Student: The target is a helix-turn-helix (HTH) domain-containing protein from Bacteroides fragilis, and the binder is a nanobody.

Target sequence, possibly a single domain: MKTLDRIRKIVQLHKLIQTERTGSSKKLSFSLNLSQRTVQLYLDELRDMGAEVLYDQIRCTYYYKNRFDIEFHLSIVVEEKNK

Starting nanobody: QVQLVESGGGLVQAGGSLRLSCAASGRTDDIRAMGWFRQAQGKEREFVATITVAFGLIYYTNSVKGRFTISRDDATNTVYLQMNSLKPEDTAIYYCAAALLGGRFKYGVAGSYNYWGQGTQVTVSS

Structure prediction before any mutation:
Amino acid sequence: MKTLDRIRKIVQLHKLIQTERTGSSKKLSFSLNLSQRTVQLYLDELRDMGAEVLYDQIRCTYYYKNRFDIEFHLSIVVEEKNK
Amino acid sequence: QVQLVESGGGLVQAGGSLRLSCAASGRTDDIRAMGWFRQAQGKEREFVATITVAFGLIYYTNSVKGRFTISRDDATNTVYLQMNSLKPEDTAIYYCAAALLGGRFKYGVAGSYNYWGQGTQVTVSS
């Protein structure tokens, strides 16, 4: 998996959990084009970073129990070539 | 069951370089992280470096930052440790370790790792 695709999937997963729209592990697997095992690896890494990721069976969604956010900061600098 | 096999250790002069390899085999599907610990004679095993499988996050102990580089081959479950600018203080047995999916995981805590290699000796002479 290329680095940009991995970042894209991390961002997508985070936003789905944050907005409580993930569905089950199986639905996440389909949405992210990842195996269910890989989805579990992703969830465990979020937990390693301090997220309390829980599953609500009634609403069929993962959610953050704690205040957890990932801020992505990208800077692109473009300078004219000197003549 | 997971088997870890280290290679690449040896004797090198200070300032030199070595590349360690660790190949994982067996039931590797549940590996969440692979890393390196080291143990100098008369000292406790200490964390060196770890790379995670899902996000590819990399962690180093402070004394090796800028000198050691951990990497992982996506296809083969093989992890490498490129050790540059070696110092006599780096002399130790280097152990490969793998942590499995589930449970609590702290990258710098040896108890978080479920499988260990037999170790490879690295000796850095003056």

Where is the site?

Tutor: It is a helical surface running from the target's Arg37 to Met49, together with Arg6 and Ile10, and it faces the nanobody's three CDR loops. Numbering is sequential along each chain, not by an antibody scheme. All structures and binding outcomes here are computed, not measured.

Student: Each round builds on the template, the best design so far. What does F105L do?

Tutor: It is predicted to improve binding and enters the template. In CDR3, Phe105 rests against the target's Asp48, whereas Leu105 makes a backbone hydrogen bond to it. The smaller side chain may allow a closer approach.

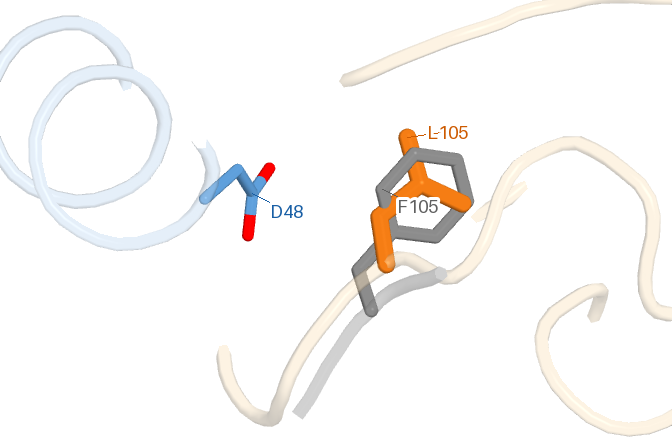
F105L beside the target's Asp48, with the old side chain gray, the new one orange and target residues blue. Only one of the repeated predictions is pictured each time, with dashes for its possible hydrogen bonds; the text follows the consensus of the predictions, so the two can differ.

Student: And G56D+L105N?

Tutor: Predicted binding is weaker. In the template, Gly56 of CDR2 grazes the target's Arg6 and Glu45, and Leu105 bonds to Asp48. The variant cannot be placed reliably, so contacts explain nothing here.

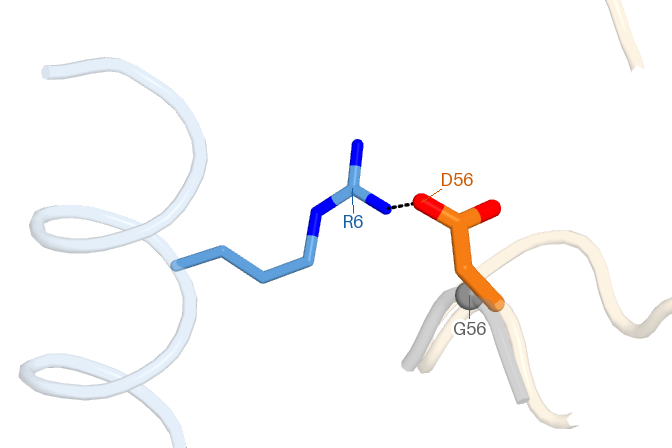
G56D near the target's Arg6.

Student: What about L101Y?

Tutor: That is a predicted loss. Leu101 of CDR3 lies against the target's Gln40, Leu41 and Asp44. Tyrosine may be too bulky there, but its modelled position is too uncertain to say.

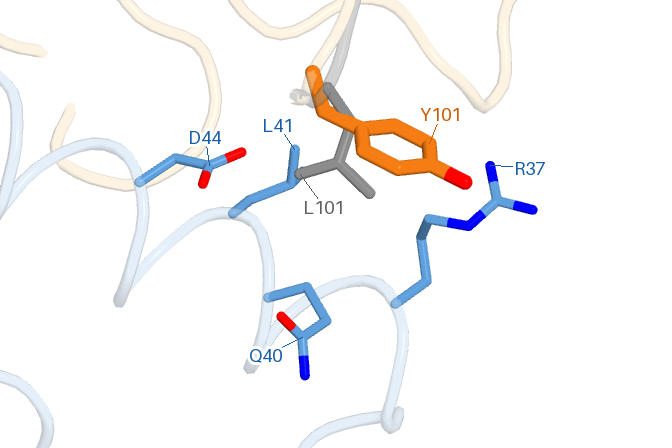
L101Y with the target's Arg37, Gln40, Leu41 and Asp44.

Student: How does R32K+A54G fare?

Tutor: It brings a large predicted gain, and both replacements are kept. In CDR1, Lys32 retains arginine's salt bridges to the target's Asp44 and Asp48, but not its packing or hydrogen bond to Asp44's backbone. The binder's Arg104 now takes up that bond, forms a salt bridge with Asp44 and leans on Arg47. In CDR2, Gly54 only brushes Leu41, Tyr42 and Glu45, where alanine packed, and gives up a backbone bond to Arg6. Leu101 leaves Gln40. This round alone cannot divide the credit.

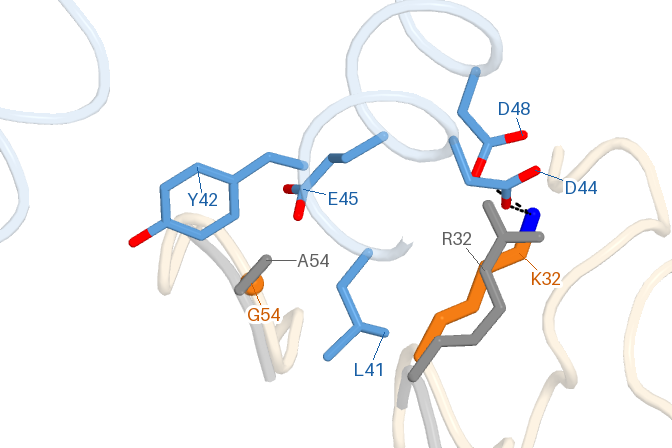
R32K+A54G with the target's Leu41, Tyr42, Asp44, Glu45 and Asp48.

Student: What happens with G54F+L101W?

Tutor: The pair is predicted to bind far worse. Phe54 presses on the target's Arg6, Leu41 and Tyr42, while Trp101 keeps leucine's partners. However, the binder's Thr52 and Phe55 lose their hydrogen bonds to Glu45, suggesting that the added bulk displaces CDR2.

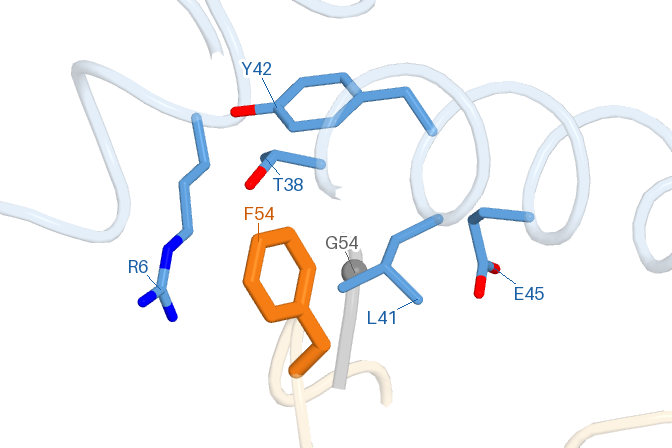
G54F among the target's Arg6, Leu41, Tyr42 and Glu45.

Student: And K32R+L105F?

Tutor: Predicted binding is much weaker. Arg32 reclaims the backbone of the target's Asp44, Phe105 trades the Asp48 hydrogen bond for packing, and the binder's Arg104 loses Asp44 and Arg47. The two arginines may compete for Asp44.

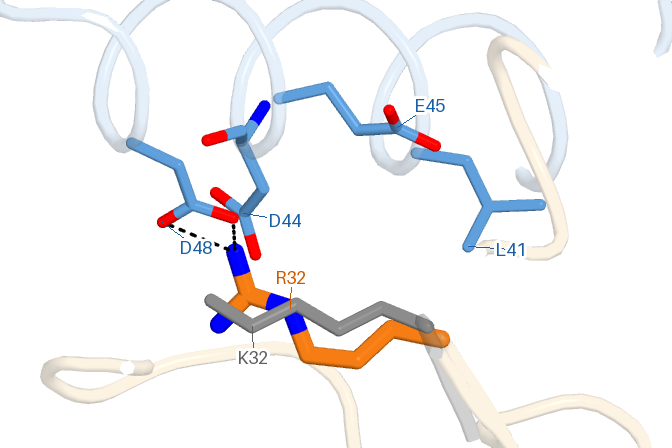
K32R beside the target's Asp44 and Asp48.

Student: What does T52I do?

Tutor: It is predicted to impair binding severely. Thr52 of CDR2 hydrogen-bonds to the target's Glu45, and isoleucine has no hydroxyl to offer. That is a plausible cause, though no dependable pose emerges.

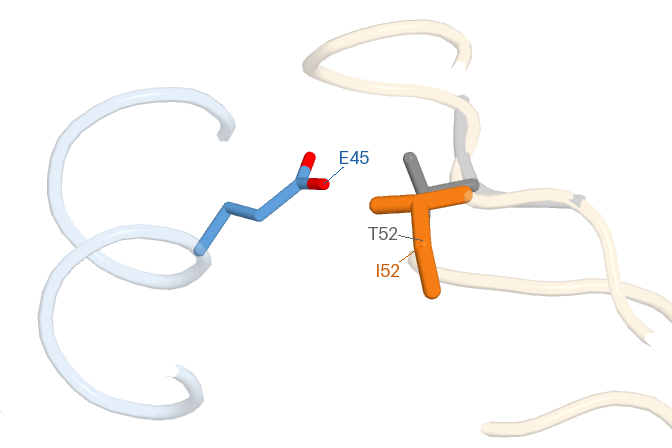
T52I, laid onto the earlier design's pose, beside the target's Glu45.

Student: How about G54S?

Tutor: The predicted loss is large, although Ser54 makes backbone hydrogen bonds to the target's Arg6 and Glu45 and sits against Tyr42, all of which glycine merely skims. Contacts don't explain this. Perhaps the loop needs a backbone shape that only glycine adopts easily.

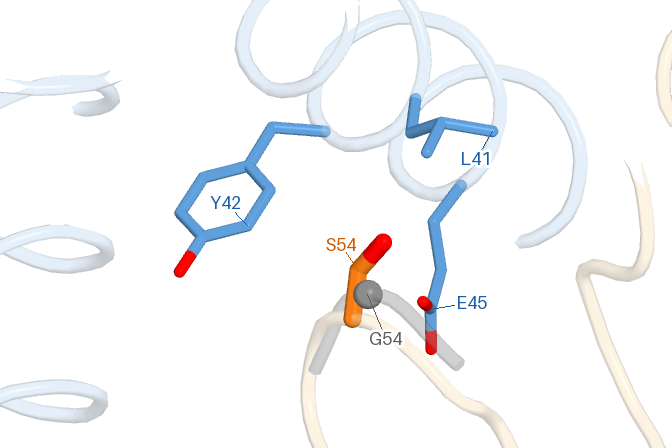
G54S with the target's Leu41, Tyr42 and Glu45.

Student: And L105H?

Tutor: This variant is predicted to bind much worse. His105 keeps the backbone bond to the target's Asp48, but its neighbor Arg104 lets go of Asp44 and Arg47. Position 105 may matter partly through how it sets up that neighbor.

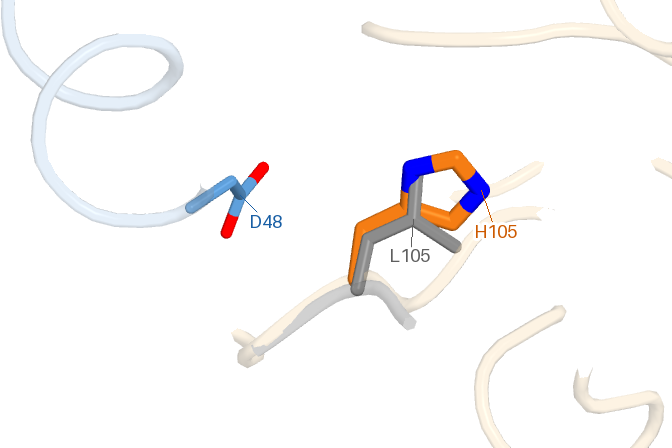
L105H beside the target's Asp48.

Student: What comes of D30L+G102R?

Tutor: A large predicted loss. In CDR1, Asp30 has no lasting contact, and leucine only grazes the target's Arg37. In CDR3, Arg102 brushes Gln40 as well as the Asp44 that glycine skims, forming no salt bridge. The binder's Arg104 again loses Asp44 and Arg47, and either replacement could be responsible.

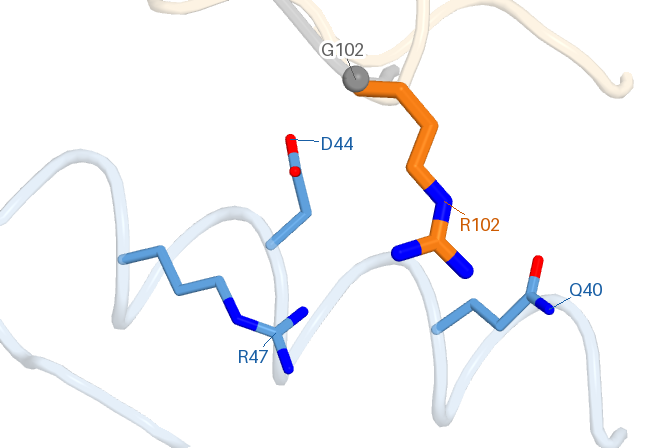
G102R near the target's Gln40, Asp44 and Arg47.

Student: What about L101P+L105F?

Tutor: Predicted binding is far weaker. Pro101 hardly reaches the target's Leu41 and Asp44, which leucine covers, and Phe105 gives up the Asp48 hydrogen bond. With Arg104 also detached from Asp44 and Arg47, CDR3 appears to lose much of its grip.

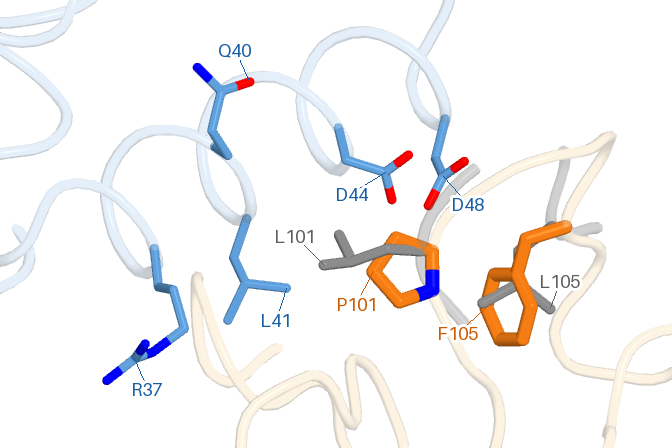
L101P+L105F with the target's Leu41, Asp44 and Asp48.

Student: And G111S?

Tutor: Predicted binding is essentially unchanged, so the template stays. Neither glycine nor serine at this CDR3 position makes steady contact with the target.

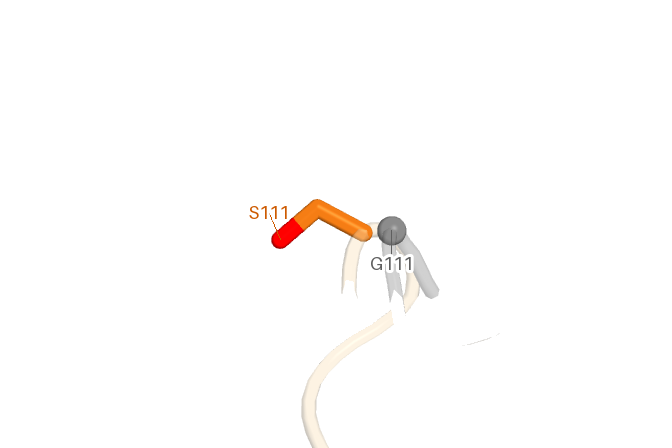
G111S, with no target residue close enough to draw.

Student: How does F55Y do?

Tutor: It is predicted to impair binding greatly. Phe55 of CDR2 nestles among the target's Ile10, Tyr42, Glu45, Leu46 and Met49. Tyrosine picks up Lys9 but loses Leu46 and Met49, probably because its hydroxyl suits this largely hydrophobic pocket poorly.

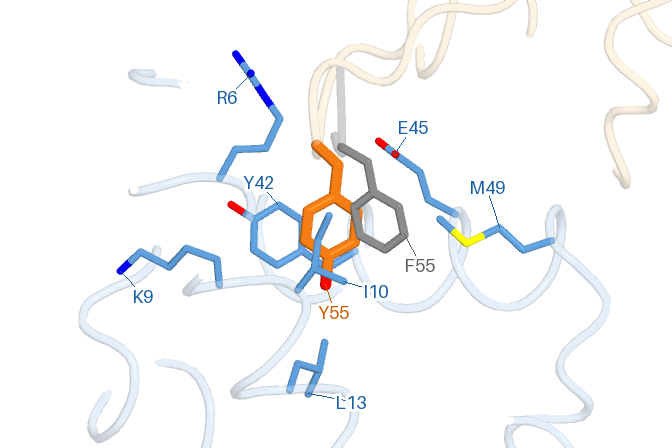
F55Y among the target's Lys9, Ile10, Tyr42, Glu45 and Met49.

Student: What about L57W+L101P?

Tutor: That pair is predicted to bind far worse. In the template, Leu57 of CDR2 touches the target's Met49, and Leu101 covers Leu41 and Asp44. Both hydrophobic contacts may suffer, but the variant's placement is too uncertain to tell.

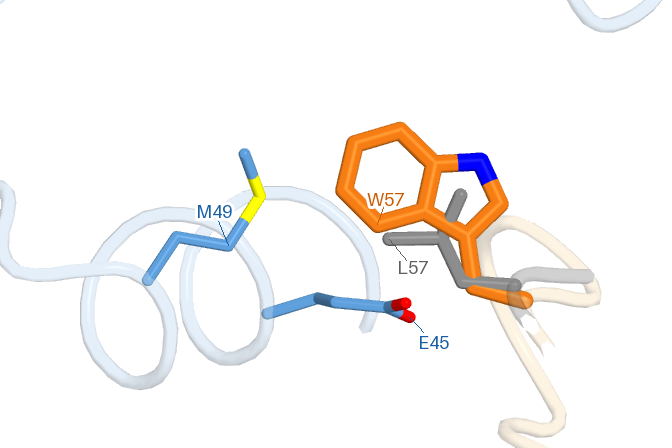
L57W near the target's Glu45 and Met49.

Student: And G56R+G111S?

Tutor: Predicted binding is stronger, and both enter the template. Ser111 still makes no steady contact and was neutral alone, which points to Arg56. It lies against the target's Arg6, which glycine only grazes. Arginines can stack despite their like charges, and that packing may outweigh the repulsion.

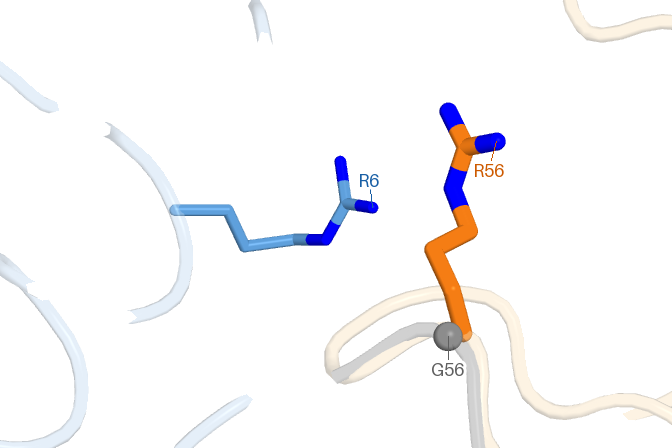
G56R beside the target's Arg6.

Student: What does K32R do by itself?

Tutor: It is predicted to impair binding. Arg32 adds packing and a hydrogen bond to the backbone of the target's Asp44, but the binder's Arg104 loses its salt bridges to Asp44 and Asp48, and Leu101 shifts from Asp44 to Gln40. Lysine seems better at sharing this acidic patch.

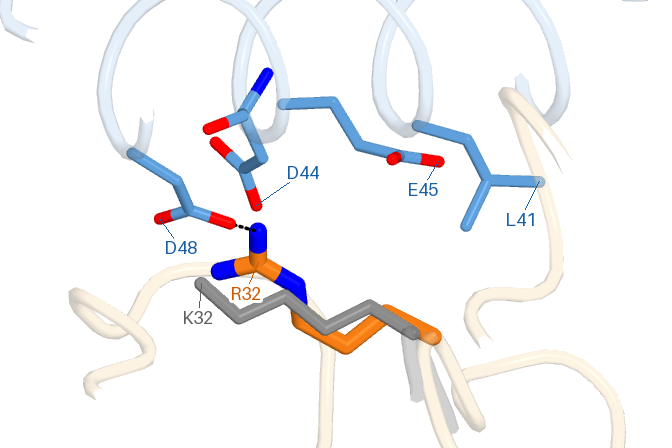
K32R with the target's Leu41, Asp44, Glu45 and Asp48.

Student: How about I58P?

Tutor: It gives a predicted gain and is carried forward. Neither residue at this CDR2 position holds the target, though the binder's Lys32 now settles against Asp44. Proline may stiffen the loop, but the contacts leave the cause open.

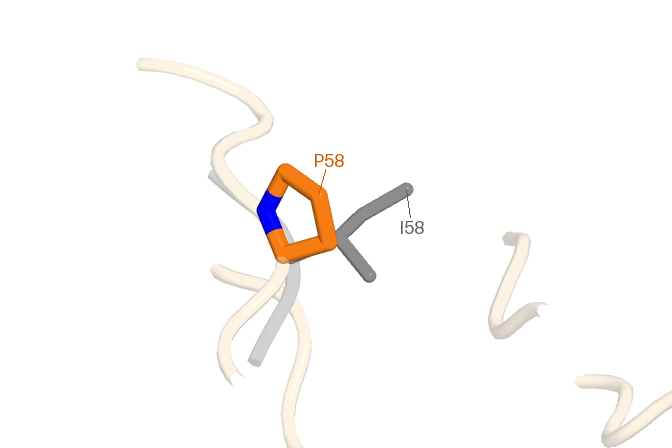
I58P, with no target residue near enough to draw.

Student: And F55I?

Tutor: Predicted binding is much weaker. Ile55 keeps the target's Ile10, Tyr42 and Glu45 and gains a backbone bond to Arg6, but misses Leu46 and Met49. The binder's Val53 and Gly102 also lose Leu41 and Asp44, respectively. Isoleucine is hydrophobic, yet apparently too short to fill the pocket.

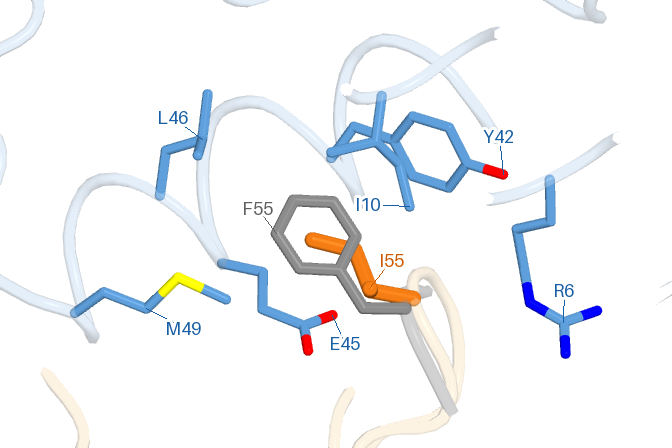
F55I among the target's Arg6, Ile10, Tyr42, Glu45, Leu46 and Met49.

Student: What does R104K do?

Tutor: It leaves predicted binding about level, and the template keeps arginine. Here Arg104 of CDR3 leans on the target's Arg47 and forms a salt bridge with Asp48, while lysine hydrogen-bonds to Arg47's backbone instead. That bond may offset the losses, which include the same Val53 and Gly102 contacts.

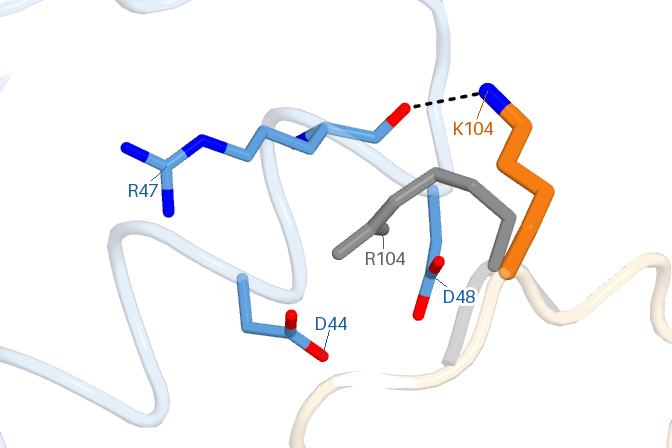
R104K with the target's Asp44, Arg47 and Asp48.

Student: Which design is best overall?

Tutor: The one carrying R32K+A54G+G56R+I58P+F105L+G111S. It is predicted to bind far better than the start, with a confidently modelled interface.

Its sequence: QVQLVESGGGLVQAGGSLRLSCAASGRTDDIKAMGWFRQAQGKEREFVATITVGFRLPYYTNSVKGRFTISRDDATNTVYLQMNSLKPEDTAIYYCAAALLGGRLKYGVASSYNYWGQGTQVTVSS

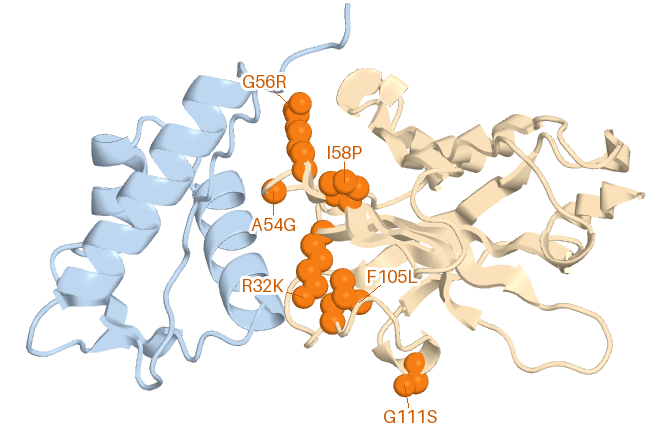
The final complex, with the target pale blue, the binder pale orange and side chains that differ from the start as orange spheres.

Student: So what does this target want from a binder?

Tutor: The predictions favor phenylalanine at binder position 55, filling the pocket that includes the target's Ile10, Tyr42, Leu46 and Met49. Around it, they favor threonine's hydroxyl at 52 for Glu45, glycine at 54, arginine at 56 against Arg6, and proline at 58.

For the acidic Asp44 and Asp48, they favor lysine at binder position 32, with arginine or lysine at 104 beside Arg47. Leucine suits both 101, over Leu41 and Asp44, and 105, at Asp48.

They disfavor a side chain at 54, isoleucine at 52, a shorter or more polar residue at 55, arginine at 32, and aromatic rings at 101 or 105. Extra contacts at one position often come with losses at another, so judge each replacement by the whole interface.